The target is a PF14277 domain protein from Bacillota.

Target sequence: MSFNAFVGGVQPGGLTNDFEVKLLVCYLLDSLKQPLLFEQLGEIFQNTGLVNYFEFVEAVSELERTGQLTSSIQDGQQQLALTESGTVTAQTFYKTIPKSAREKALEEAKRLMEIQRCMDKVEITFAPATDGWTLRVVLRDIGSDLLDMSVFLPTEGECLRVKQQIESDPTSFYSRVLGLLMQE

Starting minibinder: SKLSSEMLEKILKQLIEALEYIIKVIEDPELREKIKEDIKRRIKKYKKFVKKFYNEIKSNPKYSEEIRELIKKAEKLRKEVLKLKKKLQ

All structures and binding outcomes here come from computed predictions, not from measurement.

Trial 1 makes L15→V and R41→K in the starting binder, which serves as the reference until a trial betters it. L15, in helix 1, packs against target F54, and R41, in helix 2, forms a salt bridge with target D18. The predicted effect of the pair is that binding gets weaker, so neither is kept. The variant cannot be placed reliably on the target. Lysine preserves the charge, whereas the shorter valine may fall short of target F54, but the changes are not tested separately.

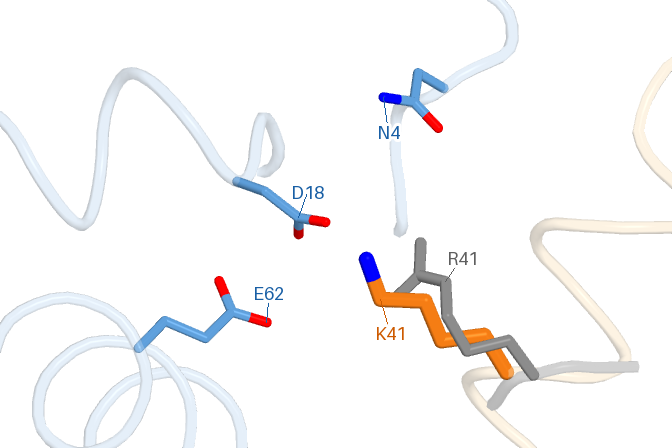
R41→K near target N4, D18 and E62, with the variant laid onto the earlier pose (old side chain gray, new one orange, target residues blue). Throughout, dashed lines are the polar contacts of just the one model drawn; the text goes by what most predictions agree on, which may be fewer bonds.

Trial 2 makes K2→S and K10→I. K2, in the binder's opening loop, has a backbone hydrogen bond with target E39, while K10 in helix 1 only grazes target Q46. Relative to the reference, predicted binding deteriorates, and both are dropped. S2 merely brushes target E39, and I10 adds no real contact. The lost hydrogen bond may matter, as may removing positive charge near an acidic surface.

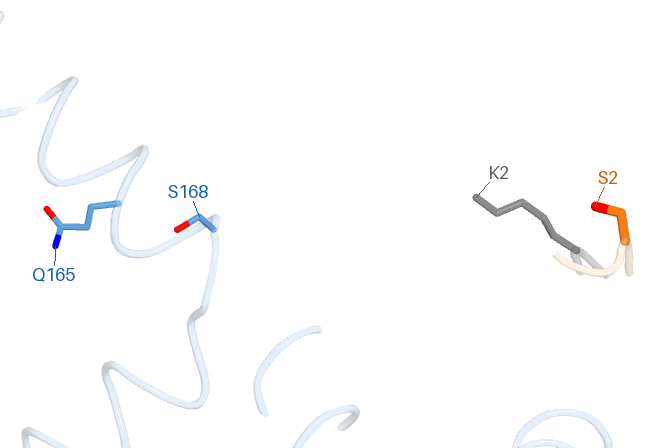
K2→S, shown with target Q165 and S168.

Trial 3 combines I11→V, R42→M and F49→V. I11 in helix 1 lies against target Y53 and F54. In helix 2, R42 packs on target F6 and pairs with target E55, and F49 covers target F54 and V57. With all three changes, expected affinity falls sharply, and the reference stands. No dependable pose emerges. Shrinking the side chains around target F54 while removing a salt bridge probably strips too much from the interface.

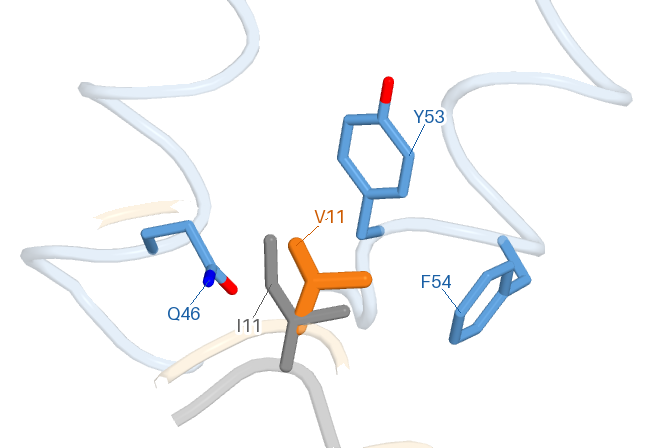
I11→V beside target Q46, Y53 and F54.

Trial 4 makes Y46→A in helix 2, where the tyrosine packs against target F6 and F54 and hydrogen-bonds to target E55. The expected effect is that binding gets weaker, so the tyrosine stays. Alanine makes no lasting contact, and the binder shifts. A methyl group presumably cannot replace a ring that reaches both phenylalanines and carries a hydrogen-bonding hydroxyl.

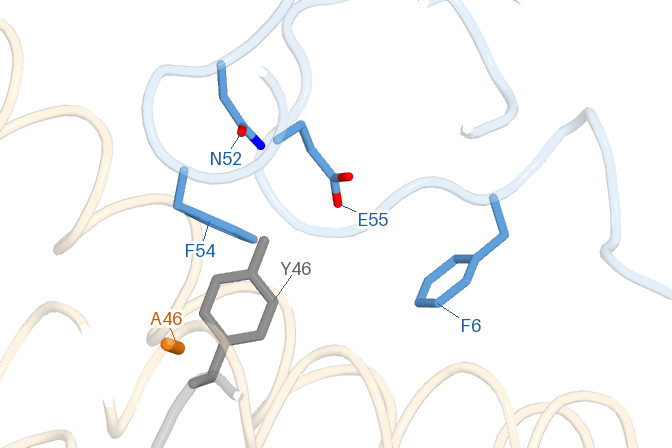
Y46→A among target F6, N52, F54 and E55.

Trial 5 makes R41→L, replacing the binder's partner for target D18. Predicted binding is essentially unchanged, and the change is not adopted. Leucine finds no steady partner, and binder Q14 loses its packing on target G9. The salt bridge appears dispensable, which makes L15→V the likelier cause of the loss in trial 1.

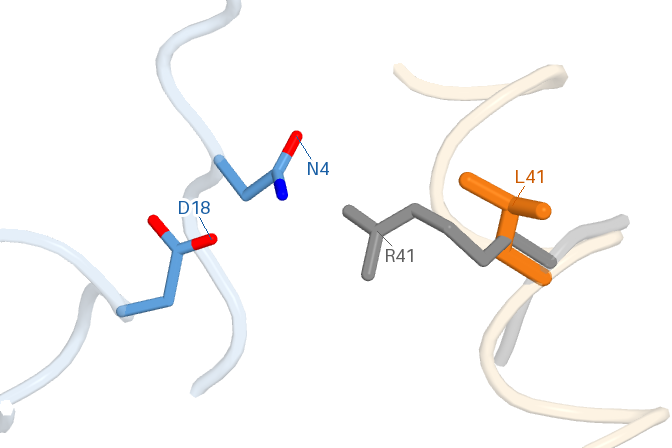
R41→L near target N4 and D18.

Trial 6 makes E27→N and I35→Q. E27 in helix 1 has no persistent target contact, and I35 in helix 2 rests on target F3. Should the binder carry both, its modelled affinity holds about steady, and the reference remains. Neither new residue engages the target, suggesting that the contact with target F3 contributes little in this pose.

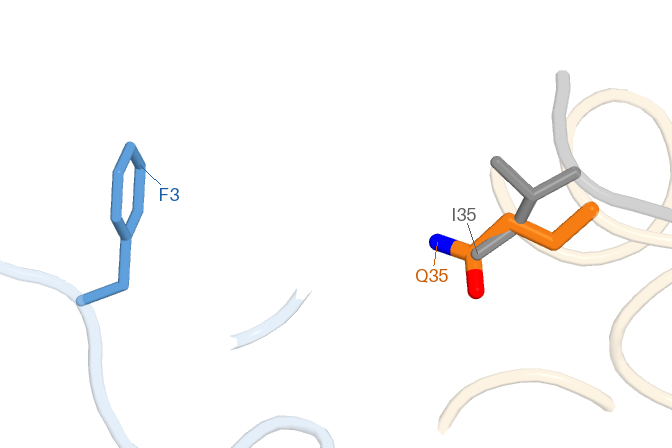
I35→Q beside target F3.

Trial 7 makes R42→K, at the arginine that packs on target F6 and pairs with target E55. The predicted effect is that binding gets stronger, and this design becomes the reference. Lysine gives up the packing but forms salt bridges with target D18 as well as E55. Its slimmer, flexible tip may fit between these acids more easily than arginine's broad guanidinium group.

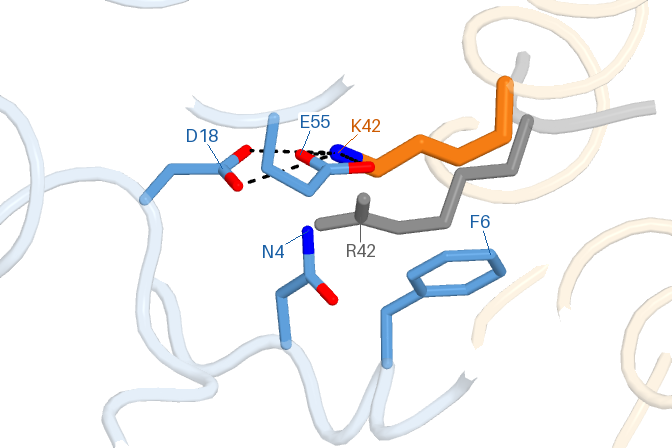
R42→K among target N4, F6, D18 and E55.

Trial 8 makes Q14→M in helix 1. The glutamine packs on target G9 and hydrogen-bonds to target Q46 and the backbone of target Y53. Against the new reference, computed binding deteriorates severely, so Q14 stays. The variant has no trustworthy pose. Methionine is similar in size but has no amide, so those hydrogen bonds probably help fix the binder in place.

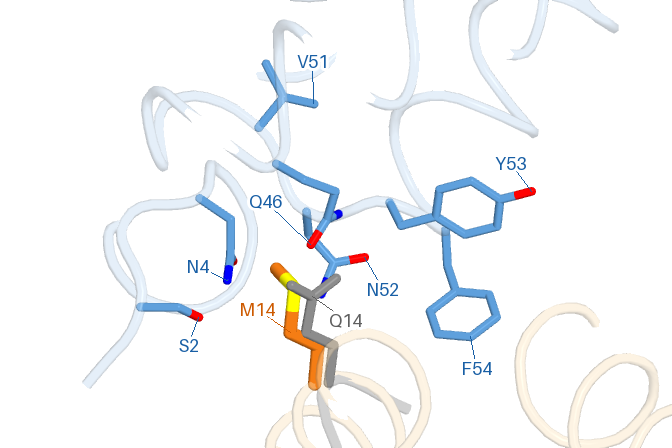
Q14→M, with nearby target residues including Q46, N52, Y53 and F54.

Trial 9 makes D38→K and F49→H, both in helix 2. D38 skims target S2, F3 and N4, and F49 packs against target F54 and V57. With this pair, predicted affinity rises, and both enter the reference. In a shifted pose, K38 packs on target F3, while H49 lies against target V57 and E58 and hydrogen-bonds to the latter. Binder Q14 gains contact with target G8 and a hydrogen bond to target N52, although binder K42 loses its bridge to target D18. Added positive charge and a polar ring both plausibly suit this acidic face, and neither can take sole credit.

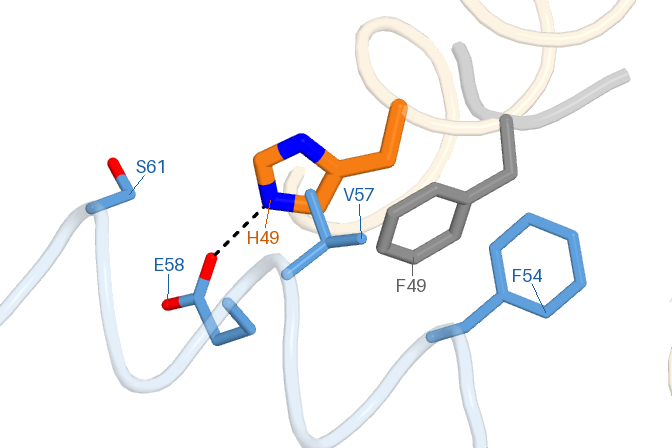
F49→H near target F54, V57, E58 and S61, with the old binder laid onto the new pose.

Trial 10 makes S5→Q and E17→T in helix 1. S5 has no steady partner, and E17 lightly touches target G8 and G9. The modelled effect is that binding gets much weaker, and both are discarded. Q5 stays out of contact, T17 packs on target G8, and several binder lysines gain salt bridges. However, binder Q14 loses its contacts with target G8 and N52. That disturbance may contribute, but the contacts hardly explain so large a drop.

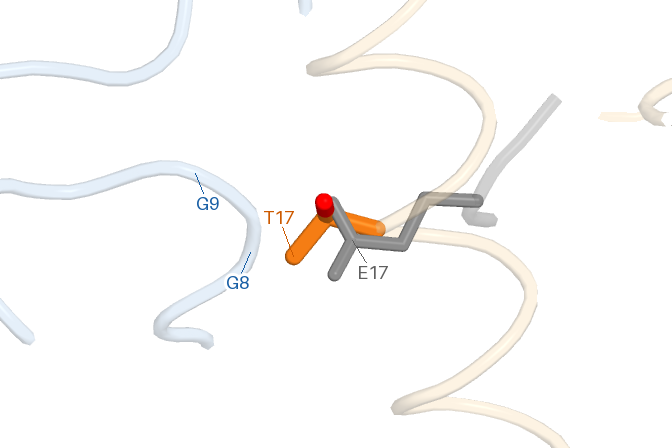
E17→T beside target G8 and G9.

Trial 11 makes Q14→L and L15→I. Q14 now packs on target G8 and G9 and hydrogen-bonds to target Q46, N52 and the Y53 backbone, while L15 rests on target F54. Predicted binding deteriorates steeply, leaving the reference in place. No reliable pose is found. As with methionine, losing the amide is a plausible cause, though isoleucine's different branching may also fit poorly.

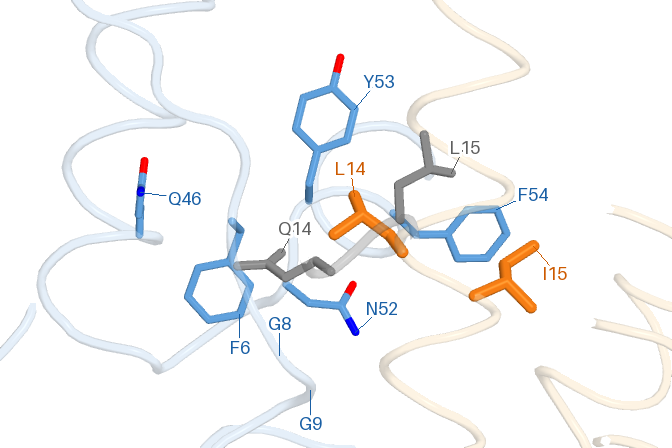
Q14→L and L15→I, with target residues including Q46, N52, Y53 and F54.

Trial 12 makes K42→E, K45→R and V50→T in helix 2. K42 packs on target F3 and N4, hydrogen-bonding to the latter, and pairs with target E55. K45 packs and pairs with target E58, and V50 touches target F54. With these changes, expected affinity stays about level, and none is retained. E42 packs along target F3, A5 and F6 and hydrogen-bonds to the A5 backbone, R45 takes over the bridge to target E55, and T50 loses contact. The charge reversal may be tolerated because a neighbour supplies the missing cation.

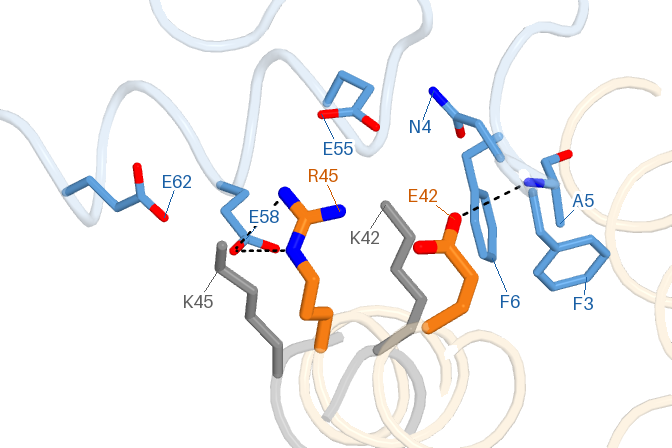
K42→E and K45→R, with target residues including F3, A5, F6, E55 and E58.

Trial 13 makes I11→N, Y46→F and F53→I. I11 packs on target Y53 and F54, and binder F53 in helix 2 also meets target F54. Y46 contacts target F6, F54, E55 and E58, hydrogen-bonding to E55. The predicted effect is that binding gets far weaker, so the reference is kept. The binder has no convincing placement. A polar residue against aromatic rings, a missing hydroxyl and a lost ring could each contribute.

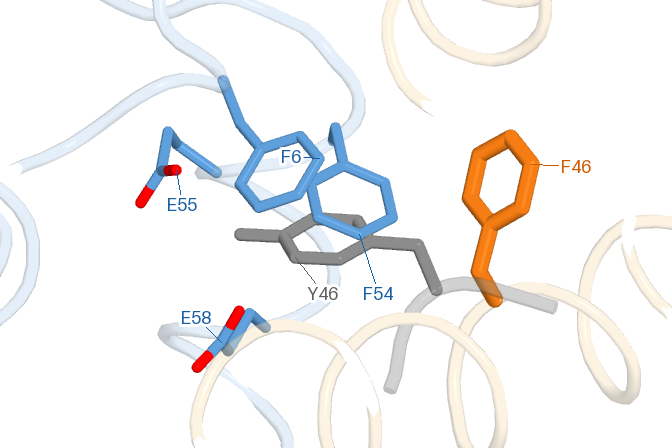
Y46→F among target F6, F54, E55 and E58.

Trial 14 makes L3→N and A18→E. L3, in the opening loop, grazes target E39, and A18 in helix 1 sits against target A5 and F6. Modelled binding deteriorates greatly, and neither is kept. The pose moves: N3 brushes target S172, E18 hydrogen-bonds to the backbone of target G8, and binder Q14 loses target N52. Glutamate may be too large and charged for the nonpolar spot that alanine occupies.

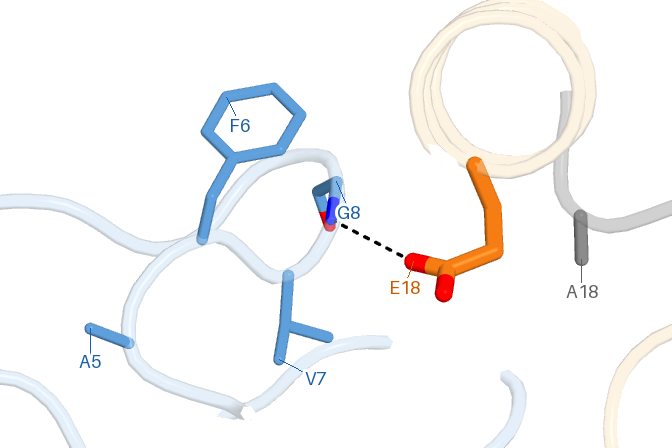
A18→E beside target A5, F6, V7 and G8.

Trial 15 makes L3→E, I35→Q and K42→R. L3 lies at the edge of target E39, I35 packs on target F3, and K42 engages target F3, N4 and E55. Should the binder carry this set, predicted affinity falls a long way, and the reference stands. E3 and Q35 have no steady contacts, while R42 packs on target F6 and pairs with target E55 and E58. The pose shifts, and binder Q14 again loses target N52. Undoing trial 7 may hurt, as may placing an acid near target E39.

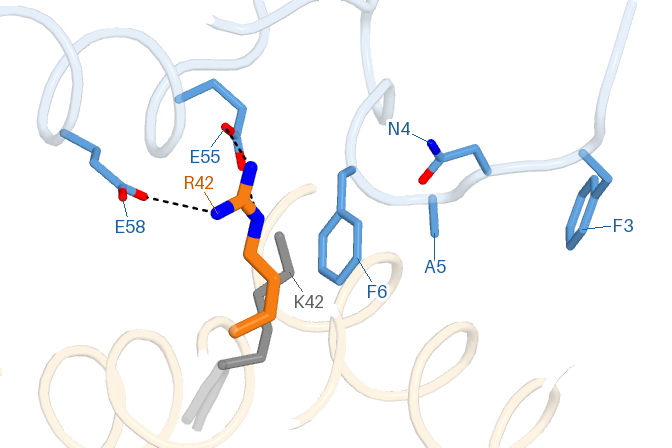
K42→R, with target residues including F3, N4, F6, E55 and E58.

Trial 16 makes K24→F and I35→K. K24 in helix 1 has no lasting target contact, and I35 rests on target F3. The expected effect is that binding gets weaker, so both are dropped. Neither new side chain holds on to the target. The binder shifts, gaining packing on target F6 but losing it on target A5, along with the bond from binder Q14 to target N52. The effect may be indirect, and the contacts do not show which change drives it.

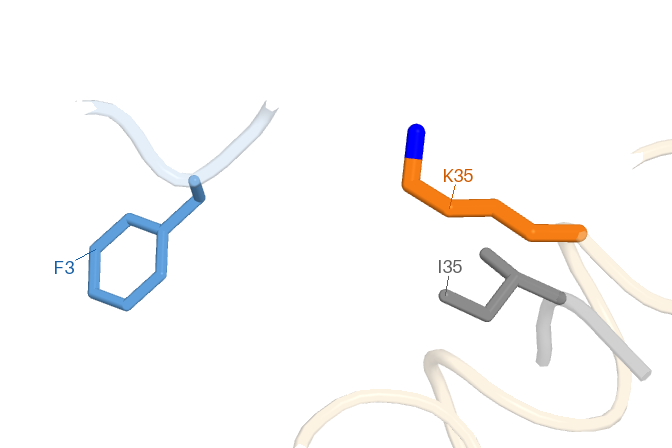
I35→K beside target F3.

Trial 17 makes L3→Y, K45→L and E65→K. L3 grazes target E39, K45 packs and pairs with target E58, and E65 in helix 3 has no steady target contact. Relative to the reference, predicted binding improves, and all three are adopted. Y3 packs against and hydrogen-bonds to target Y53, L45 keeps the packing on target E58 without the salt bridge, and K65 makes no steady contact. The pose shifts, bringing binder Y21 and I22 onto target F6 and taking binder I35 off target F3. The new tyrosine contact is a plausible reason for the gain, though it is not isolated.

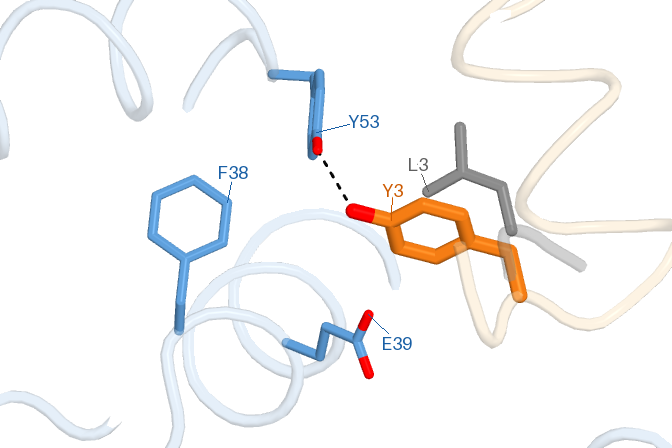
L3→Y near target F38, E39 and Y53.

This last design is the best overall, with a confidently modelled interface and far stronger predicted binding than the start. It carries L3→Y, D38→K, R42→K, K45→L, F49→H and E65→K.

Final binder: SKYSSEMLEKILKQLIEALEYIIKVIEDPELREKIKEKIKRKIKLYKKHVKKFYNEIKSNPKYSKEIRELIKKAEKLRKEVLKLKKKLQ

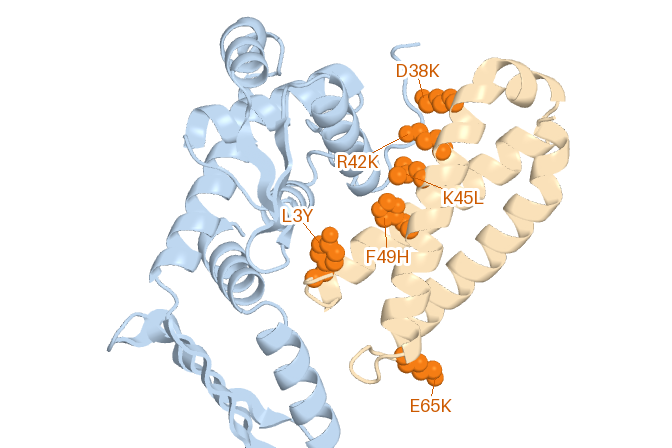
The final complex, with the target pale blue, the binder pale orange and the side chains that differ from the start as orange spheres.

The predictions favor a binder that covers the target's aromatic residues and anchors itself with hydrogen bonds. The clearest single-change evidence supports glutamine at binder position 14, bonding to target Q46, N52 and the Y53 backbone, and a large side chain such as tyrosine at 46, spanning target F6 and F54. Grouped changes suggest keeping binder I11 and L15 against target F54, a small residue at 18 against target F6, and tyrosine at 3 against target Y53.

Facing target E55 and E58, the predictions favor lysine over arginine at binder position 42, though glutamate is tolerated there in a variant with arginine at 45. Binder K38 and H49 are favored as a pair, and both end up packing on the target's phenylalanines, F6 and F54 respectively. Salt bridges to target D18 and packing on target F3 appear optional, and extra salt bridges alone do not ensure better predicted binding. The changes to avoid are a hydrophobic residue at binder position 14, a truncated side chain at 46 and, less certainly, smaller or polar residues at 11 and 15 or an acid at 18.